User: The target is an HPr domain-containing protein from Lachnospiraceae: METVKISIPDSEAVNDFVNKTSSFSFDLNLGRGSRIVDAKSFLGVLFLGIGNVCDLSAPKEYMHLVEEKLGEYVVKSASKAS

The starting binder is an antibody Fv: VH: EVQLVESGGGLVQPGGSLRLSCAASGFTSGVALLNWVRQAPGKGLEWVSYILTYDDTIYYADSVKGRFTISRDNAKNSLYLQMNSLRAEDTAVYYCARFGMSEEDSGISAHWGQGTLVTVSS VL: DIQLTQSPSSLSASVGDRVTITCQASQDIERFLNWYQQKPGKAPKLLIYDARYLVTGVPSRFSGSGSGTDFTFTISSLQPEDIATYYCQQLTPNGPFTFGGGTKVEIK

The predicted pose of the binder on its target:
């Protein structure tokens, strides 16, 4: 399992995100701190993910598909926040 | 002690109006999905409307669009349903329900009020 | 609107029996489905979310499965306190939610 940082800014983005994660045949998890939800769960992503930077976890062999399909939500290595 | 308490139900004539309130207490801050769900006497559950507390996204059942308005007051931890142009088929017990992250784990929790009866009759 | 058809509308079973309830959606709803228990005179209680996740504190004899259009709710060993009506609900994003018609479960 590998992780990538993602940001989901609003409820429209949650809908788009979950529609995309639901198209994958493999399991994905969304984490923030000690909390982890199924990244295919509408309610889980809505309540844990909206408006926060989260860890999206997927199998290493599929991470390239995740970054390709969900690239707009991937937080780039940023030198500007803080 | 998480609590949801509905009020504002009663008897009203067809074409009339009522405003339902749902007071929430004991919840921590967090994104929530606030719902109105109704149940006509002897019938099943019918979803009416929701509002998302993050950005106030709202949806209505087709049966109530244009007649009912959901709203909330964050400062008072209250949810409202303004019901206009009431019809006999709106007769039901109305529940408010709050969906959010569980306080205990990474799961989802839901809390419901006791319900308030609305009767629309001549 | 997305319609949900629950089967059966009612059933009668003995304590200890395995009980199965189905919910069929009029279109693909992926896993956007919840299951509720409602006892007479009470508000509904959420048992299962996203087709398969058990709410904390709900007994492990309750389970759910399915995706797409066909969903199953199971009580592995019926208990007297499980007398209730059970509802499915779809929560597909970007739209209104809907409930199934309910399944009344009774003890023989």
């Amino acid at each position: 399992m590998e992780t990538v940082k993602i940001s989901i800014p609003d409820s429209e983005a949650v809908n788009d995100f979950v529609n995309k994660t639901s198209s994958f045949s493999f399991d994905l998890n969304l984490g923030r701190g000690s909390r982890i939800v199924d990244a295919k769960s509408f309610l889980g992503v809505l309540f844990l993910g909206i408006g926060n930077v989260c860890d999206l976890s997927a199998p290493k062999e599929y991470m390239h598909l995740v970054e390709e399909k969900l690239g707009e939500y991937v937080v780039k290595s940023a030198s500007k926040a803080s | 002690e998480v609590q949801l308490v509905e009020s504002g139900g009663g008897l009203v004539q067809p074409g009339g109006s009522l405003r339902l309130s749902c007071a929430a207490s004991g919840f921590t801050s967090g994104v929530a999905l606030l719902n109105w769900v109704r149940q006509a006497p002897g019938k099943g559950l019918e979803w009416v409307s929701y509002i998302l507390t993050y950005d106030d996204t709202i949806y209505y059942a087709d049966s109530v669009k244009g007649r009912f308005t959901i709203s909330r007051d964050n400062a008072k931890n209250s949810l409202y349903l303004q019901m206009n142009s009431l019809r006999a088929e709106d007769t039901a017990v109305y529940y408010c329900a709050r969906f959010g992250m569980s306080e205990e784990d990474s799961g989802i929790s839901a809390h419901w009020g006791q319900g308030t009866l609305v009767t629309v009759s001549s | 609107d997305i319609q949900l058809t629950q089967s059966p509308s009612s059933l009668s079973a003995s304590v200890g029996d395995r009980v199965t309830i189905t919910c069929q959606a009029s279109q693909d709803i992926e896993r956007f489905l919840n299951w509720y228990q409602q006892k007479p005179g009470k508000a509904p209680k959420l048992l299962i979310y996203d087709a398969r996740y058990l709410v904390t504190g709900v007994p492990s004899r309750f389970s759910g499965s399915g995706s797409g259009t066909d969903f199953t709710f199971t009580i592995s060993s019926l208990q007297p306190e499980d007398i209730a009506t059970y509802y499915c609900q779809q929560l597909t994003p970007n739209g209104p939610f809907t409930f199934g018609g309910g399944t009344k479960v009774e003890i023989k």

How does it sit?

Reply: All structures and binding changes here are computed predictions, not observations. H: and L: mark the antibody's heavy and light chains, target residues have no prefix, and numbering runs sequentially along each chain.

The heavy-chain loops cover a hydrophobic patch formed by Leu43, Leu46, Phe47 and Ile50, with CDR-H2 reaching Pro9 and Ser11, and CDR-H3 meeting the strand at Arg35. The light chain rests on Phe42, Leu43 and Val18 and makes polar contacts with Asn15, Asp38 and Ser41.

User: The first trial is H:Phe99Leu in CDR-H3, where the ring lies against Phe47. Keep or toss, binding-wise?

Reply: Keep; predicted binding improves, making this the current lead. Leucine still meets Phe47, while L:Tyr49 gains contact with Leu43 and L:Arg52 loses its salt bridge to Asp38. A smaller hydrophobe may let the interface settle more comfortably.

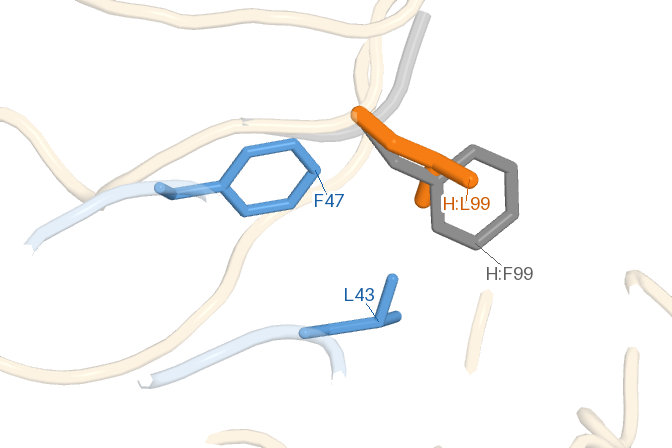
H:Phe99Leu beside Leu43 and Phe47, with the old side chain gray, the new one orange and target residues blue. Only one of the repeated predictions is pictured each time, with dashes for its possible hydrogen bonds; some don't hold up in repeat predictions, and the text doesn't count them.

User: L:Tyr53 in CDR-L2 hydrogen-bonds to Asp38 and touches Ser41. Can L:Tyr53Glu out-bind the current lead?

Reply: No, it ties in the prediction, so the lead stands. Glutamate finds no lasting contact, but L:Arg31 forms a salt bridge with Asp38, which may compensate.

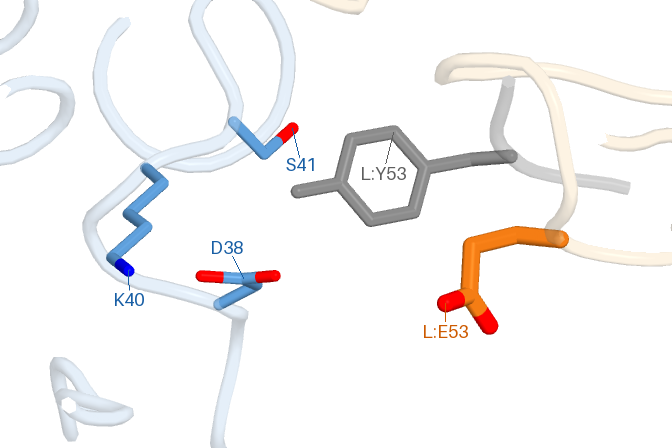
L:Tyr53Glu near Asp38, Lys40 and Ser41.

User: L:Arg31 in CDR-L1 hydrogen-bonds to Ser22, and L:Asp50 in CDR-L2 to Ser41 and the backbone of Phe42 and Leu43. Any binding penalty from L:Arg31Tyr with L:Asp50Phe?

Reply: Yes, a large predicted penalty, and the pair is dropped. The variant cannot be placed reliably on the target. Phenylalanine cannot replace aspartate's hydrogen bonds at the start of that helix, a plausible cause, though neither swap is tested alone.

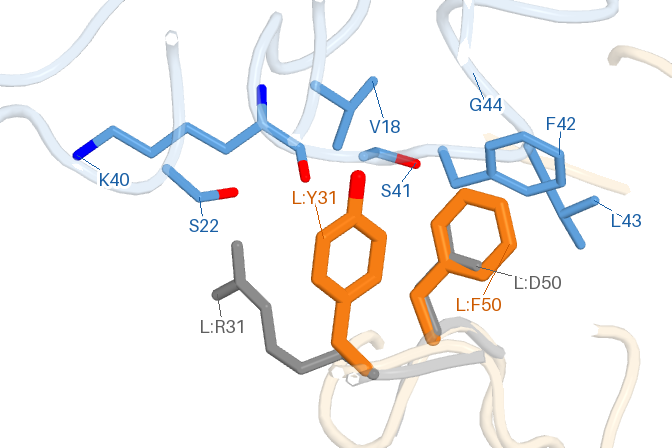
L:Asp50Phe and L:Arg31Tyr overlaid on the earlier pose, near Ser22, Ser41, Phe42 and Leu43.

User: In CDR-H2, H:Leu52 touches Leu46, while H:Asp55 has no stable contact in the current lead. Does H:Leu52Ser with H:Asp55Phe tend to improve or spoil binding?

Reply: It is predicted to spoil it badly, so neither stays. Serine lets go of Leu46, phenylalanine meets Asp10, and neighboring H:Tyr54 loses Pro9 and Gly51. A ring against an acid is probably poor payment for lost hydrophobic packing, but the blame cannot be divided.

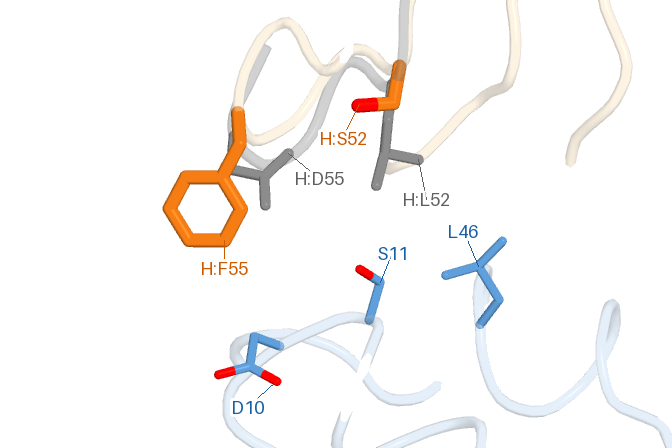
H:Leu52Ser and H:Asp55Phe with Asp10, Ser11 and Leu46.

User: H:Ile108 in CDR-H3 contacts Leu43 and Phe47; L:Phe32 in CDR-L1 contacts Asn15 and Phe42. Tag H:Ile108Tyr plus L:Phe32Ser as better, worse or tie.

Reply: Tie, as modelled, and neither is kept. Tyrosine retains isoleucine's partners and adds hydrogen bonds to Ser41 and the Gly44 backbone, while serine only grazes the target around Phe42. A gain at one site may cancel a loss at the other.

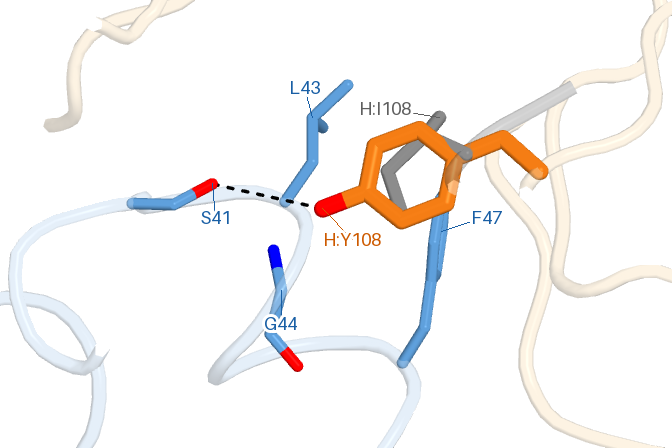
H:Ile108Tyr among Ser41, Leu43, Gly44 and Phe47.

User: H:Gly100 in CDR-H3 just brushes Phe47. H:Gly100Leu: keep or toss?

Reply: Either. Predicted binding is about the same, so glycine stays. Leucine also hardly reaches Phe47, suggesting that its extra bulk buries little target surface.

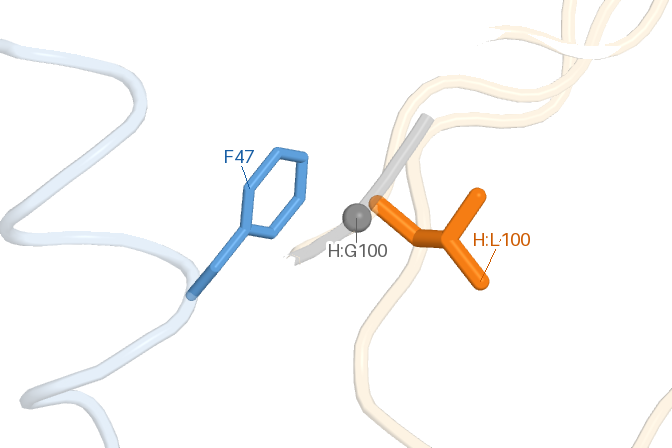
H:Gly100Leu beside Phe47.

User: H:Val31 in CDR-H1 sits against Phe47 and Ile50. Can H:Val31Tyr out-bind the current lead?

Reply: No, it is predicted to fall short and is discarded. Tyrosine keeps Ile50 but trades packing against Phe47 for a hydrogen bond between backbones, and H:Leu52 loses Leu46. The large ring may nudge the binder off the hydrophobic patch.

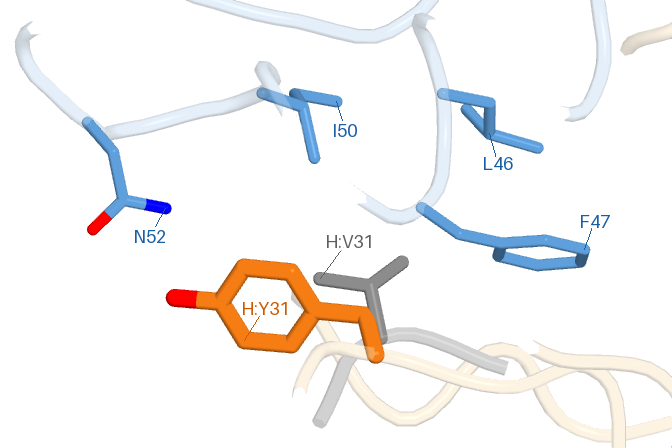
H:Val31Tyr with Leu46, Phe47, Ile50 and Asn52.

User: Back to L:Phe32, on Asn15 and Phe42, and L:Asp50, bonded to Ser41 and the adjoining backbone. Any penalty from L:Phe32Gly with L:Asp50Glu?

Reply: None predicted, and no bonus either, so the lead is unchanged. Glycine has no consistent contact; glutamate holds Ser41 but gives up the backbone bonds. Beside the trial with phenylalanine at L:50, this hints that an acid able to bond to Ser41 matters, although both trials include a second swap.

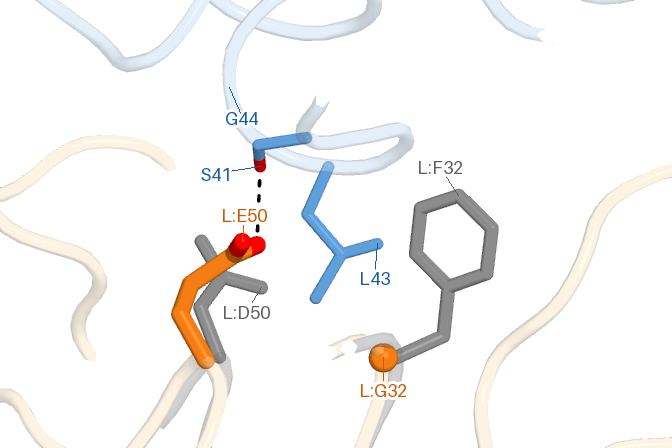
L:Asp50Glu and L:Phe32Gly near Ser41, Leu43 and Gly44, with the old binder overlaid on the new pose.

User: H:Gly100 skims Phe47, and L:Glu30 in CDR-L1 skims Asn15 and Asn19. Is H:Gly100Glu with L:Glu30Arg likely to improve or spoil binding?

Reply: It is predicted to improve it, and both swaps join the current lead. Arginine lies against Ser22, while the new glutamate scarcely touches Phe47. Elsewhere, H:Asp55 and H:Thr57 hydrogen-bond to Ser11, and the H:Glu103 backbone to Arg35, though some other contacts go. The benefit may come from a small overall reseating, and neither swap can claim it alone.

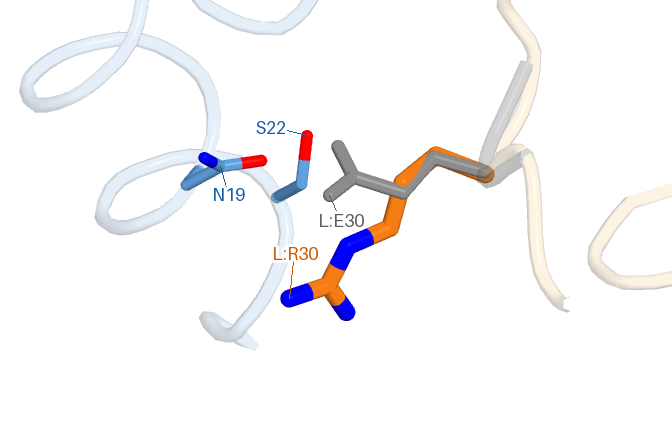
L:Glu30Arg near Asn19 and Ser22, with the old binder overlaid on the new pose.

User: L:Tyr53 still leans on Asp38 and hydrogen-bonds to it. Is L:Tyr53Thr better, worse or a tie?

Reply: A predicted tie, so tyrosine remains. Threonine makes no persistent contact. Since glutamate also ties here, the tyrosine's bond to Asp38 seems dispensable.

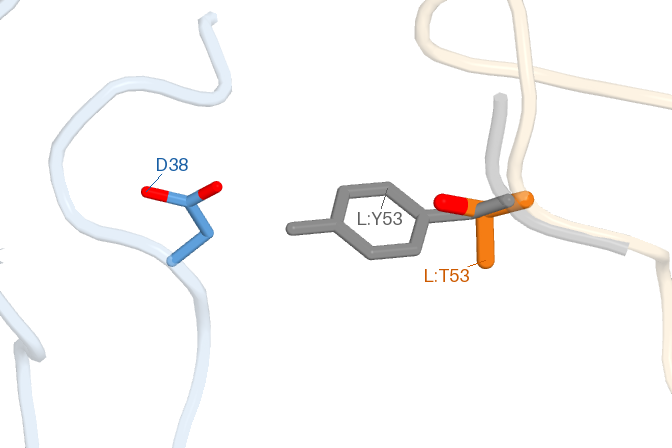
L:Tyr53Thr beside Asp38.

User: L:Phe32 now rests on Val18 and Phe42. L:Phe32Trp: keep or toss?

Reply: Keep; computed binding improves, and this becomes the current lead. Tryptophan retains both partners, reaches Asn19 and hydrogen-bonds to the Lys40 backbone, although L:Arg31 loses a salt bridge with Asp38. The indole's broader face and NH donor probably supply what phenylalanine cannot. The earlier ties involving serine and glycine suggest phenylalanine was making limited use of this site, though partner swaps cloud that comparison.

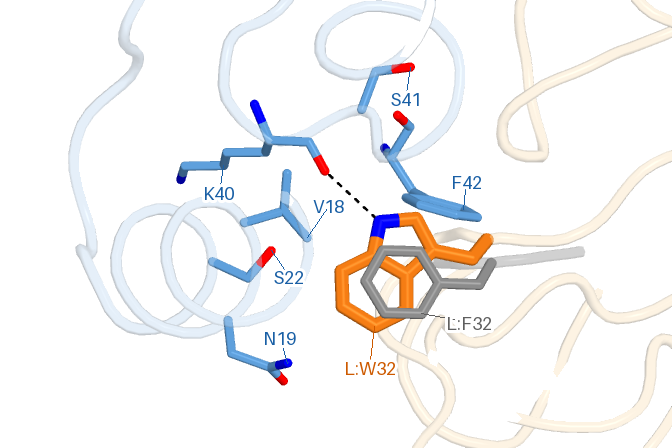
L:Phe32Trp among Val18, Asn19, Lys40 and Phe42.

User: H:Glu103 in CDR-H3 bonds to Arg35 through its own backbone. Can H:Glu103Arg out-bind the current lead?

Reply: No, the prediction is a tie, and glutamate stays. Arginine makes the same backbone bond, which may be why reversing the charge matters so little.

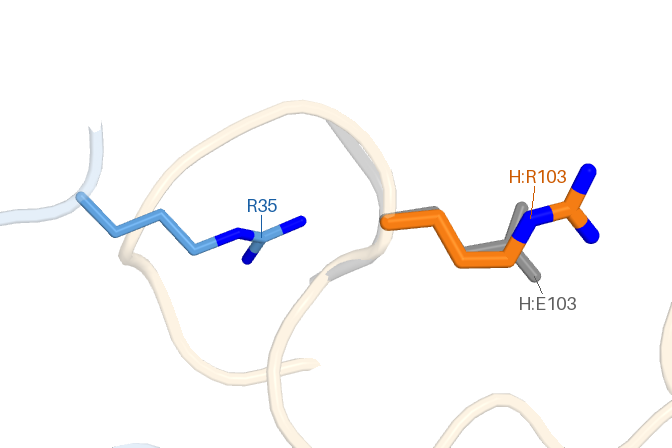
H:Glu103Arg beside Arg35.

User: H:Ser106 in CDR-H3 hydrogen-bonds to the Ile36 backbone. Any penalty from H:Ser106Ala?

Reply: None expected, nor any bonus, so serine remains. Alanine loses that bond and rests against Arg35, while the backbones of H:Ser102 and H:Asp105 release Arg35. These bonds may be worth little because water can replace them.

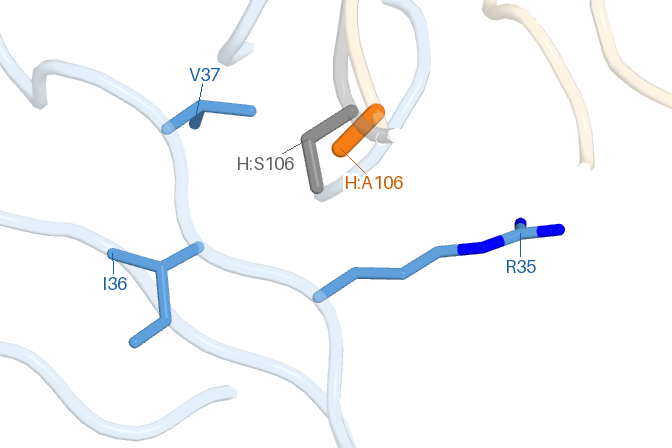
H:Ser106Ala with Arg35, Ile36 and Val37.

User: With H:Val31 still against Phe47 and Ile50, does H:Val31Pro tend to improve or spoil binding?

Reply: It seems to do neither in the prediction, and valine stays. Proline keeps Ile50 but not Phe47, and L:Asn94 gains a hydrogen bond to Asn15. Tyrosine also loses the Phe47 packing, so its penalty more likely reflects bulk than that loss alone.

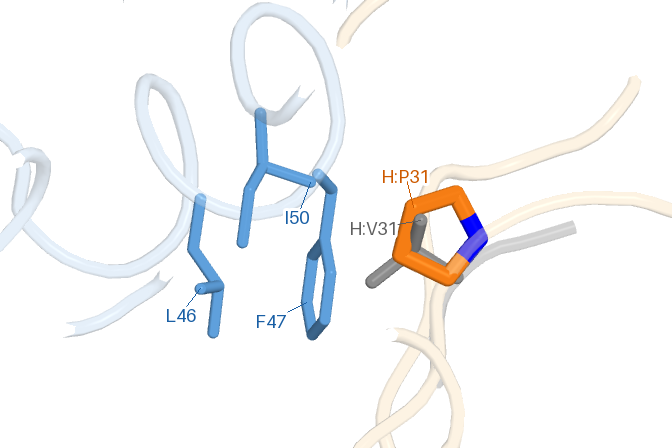
H:Val31Pro near Leu46, Phe47 and Ile50.

User: H:Ile108 lies against Leu43 and Phe47. Tag H:Ile108Val: better, worse or tie.

Reply: Tie, by prediction, leaving isoleucine in place. Valine touches the same residues, so the extra carbon appears unnecessary for covering them.

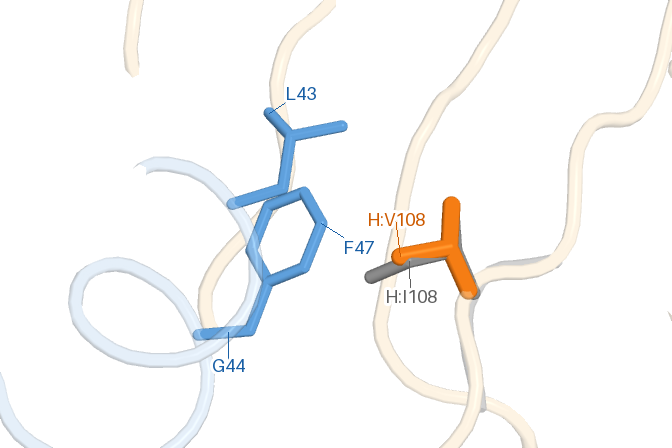
H:Ile108Val with Leu43, Gly44 and Phe47.

User: H:Ser106Asp replaces the serine bonded to the Ile36 backbone. Keep or toss?

Reply: Either. Modelled binding is essentially unaffected, so the lead stands. Aspartate keeps that bond and adds a salt bridge to Arg35, but H:Met101 loses Phe47 and H:Glu103 loses Arg35. Those losses, or the cost of stripping water from the charges, may offset the bridge.

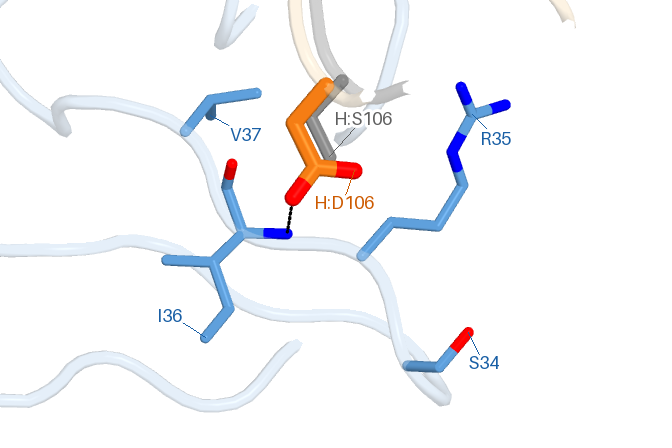
H:Ser106Asp along Ser34, Arg35, Ile36 and Val37.

User: The backbone of H:Ser102 in CDR-H3 bonds to Arg35, and L:Arg30 touches Ser22. Can H:Ser102Glu with L:Arg30Tyr out-bind the current lead?

Reply: No, they are predicted to tie, and neither swap is adopted. Glutamate only grazes Arg35, whereas tyrosine keeps Ser22 and adds Lys40. Extra light-chain packing may balance the contacts lost at Arg35.

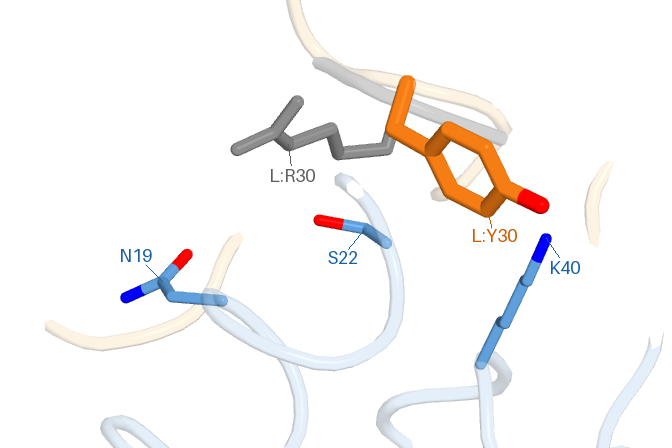
L:Arg30Tyr near Asn19, Ser22 and Lys40.

User: H:Leu52 sits against Leu46. Any penalty from H:Leu52Ile?

Reply: No predicted penalty and no bonus, so leucine stays. Isoleucine still meets Leu46, and H:Val31 takes over from H:Leu33 in touching that residue. Either branched hydrophobe seems able to cover it.

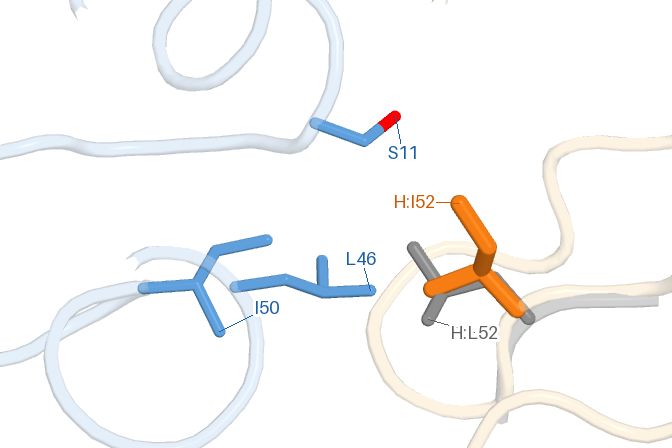
H:Leu52Ile with Ser11, Leu46 and Ile50.

User: Which design comes out best overall?

Reply: The one carrying H:Phe99Leu, H:Gly100Glu, L:Glu30Arg and L:Phe32Trp. It is predicted to bind far better than the start, and its interface is modelled with confidence.

Its sequence is: VH: EVQLVESGGGLVQPGGSLRLSCAASGFTSGVALLNWVRQAPGKGLEWVSYILTYDDTIYYADSVKGRFTISRDNAKNSLYLQMNSLRAEDTAVYYCARLEMSEEDSGISAHWGQGTLVTVSS VL: DIQLTQSPSSLSASVGDRVTITCQASQDIRRWLNWYQQKPGKAPKLLIYDARYLVTGVPSRFSGSGSGTDFTFTISSLQPEDIATYYCQQLTPNGPFTFGGGTKVEIK

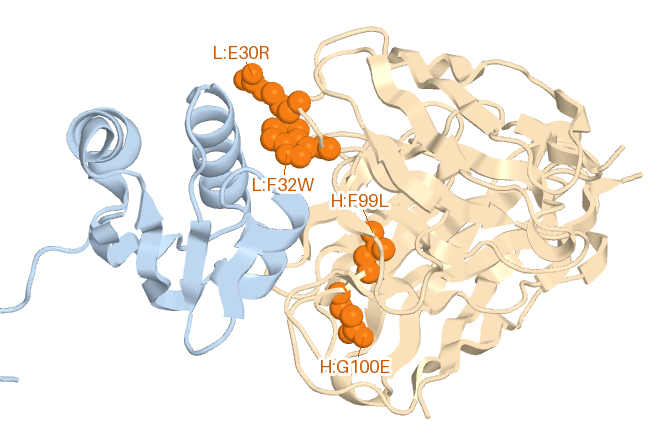
The whole final complex, with the target pale blue, the binder pale orange and side chains that differ from the start as orange spheres.

User: What does this target want from a binder?

Reply: The predictions favor moderately sized hydrophobic side chains over Leu43, Leu46, Phe47 and Ile50. That means leucine in preference to phenylalanine at H:99, a compact valine or proline at H:31, leucine or isoleucine at H:52, and isoleucine or valine at H:108.

On the light chain, they favor tryptophan at L:32, spanning Val18, Asn19 and Phe42 while bonding to the Lys40 backbone, and apparently an acid at L:50 facing Ser41. Arginine at L:30 and glutamate at H:100 are supported only as a pair. L:53, H:103 and H:106 tolerate the swaps tried, and even an added salt bridge to Arg35 brings no predicted gain.

The predictions argue against a bulky ring at H:31. They weigh most heavily against two paired changes: aromatics replacing the hydrogen-bonding residues at L:31 and L:50, and serine at H:52 combined with phenylalanine at H:55.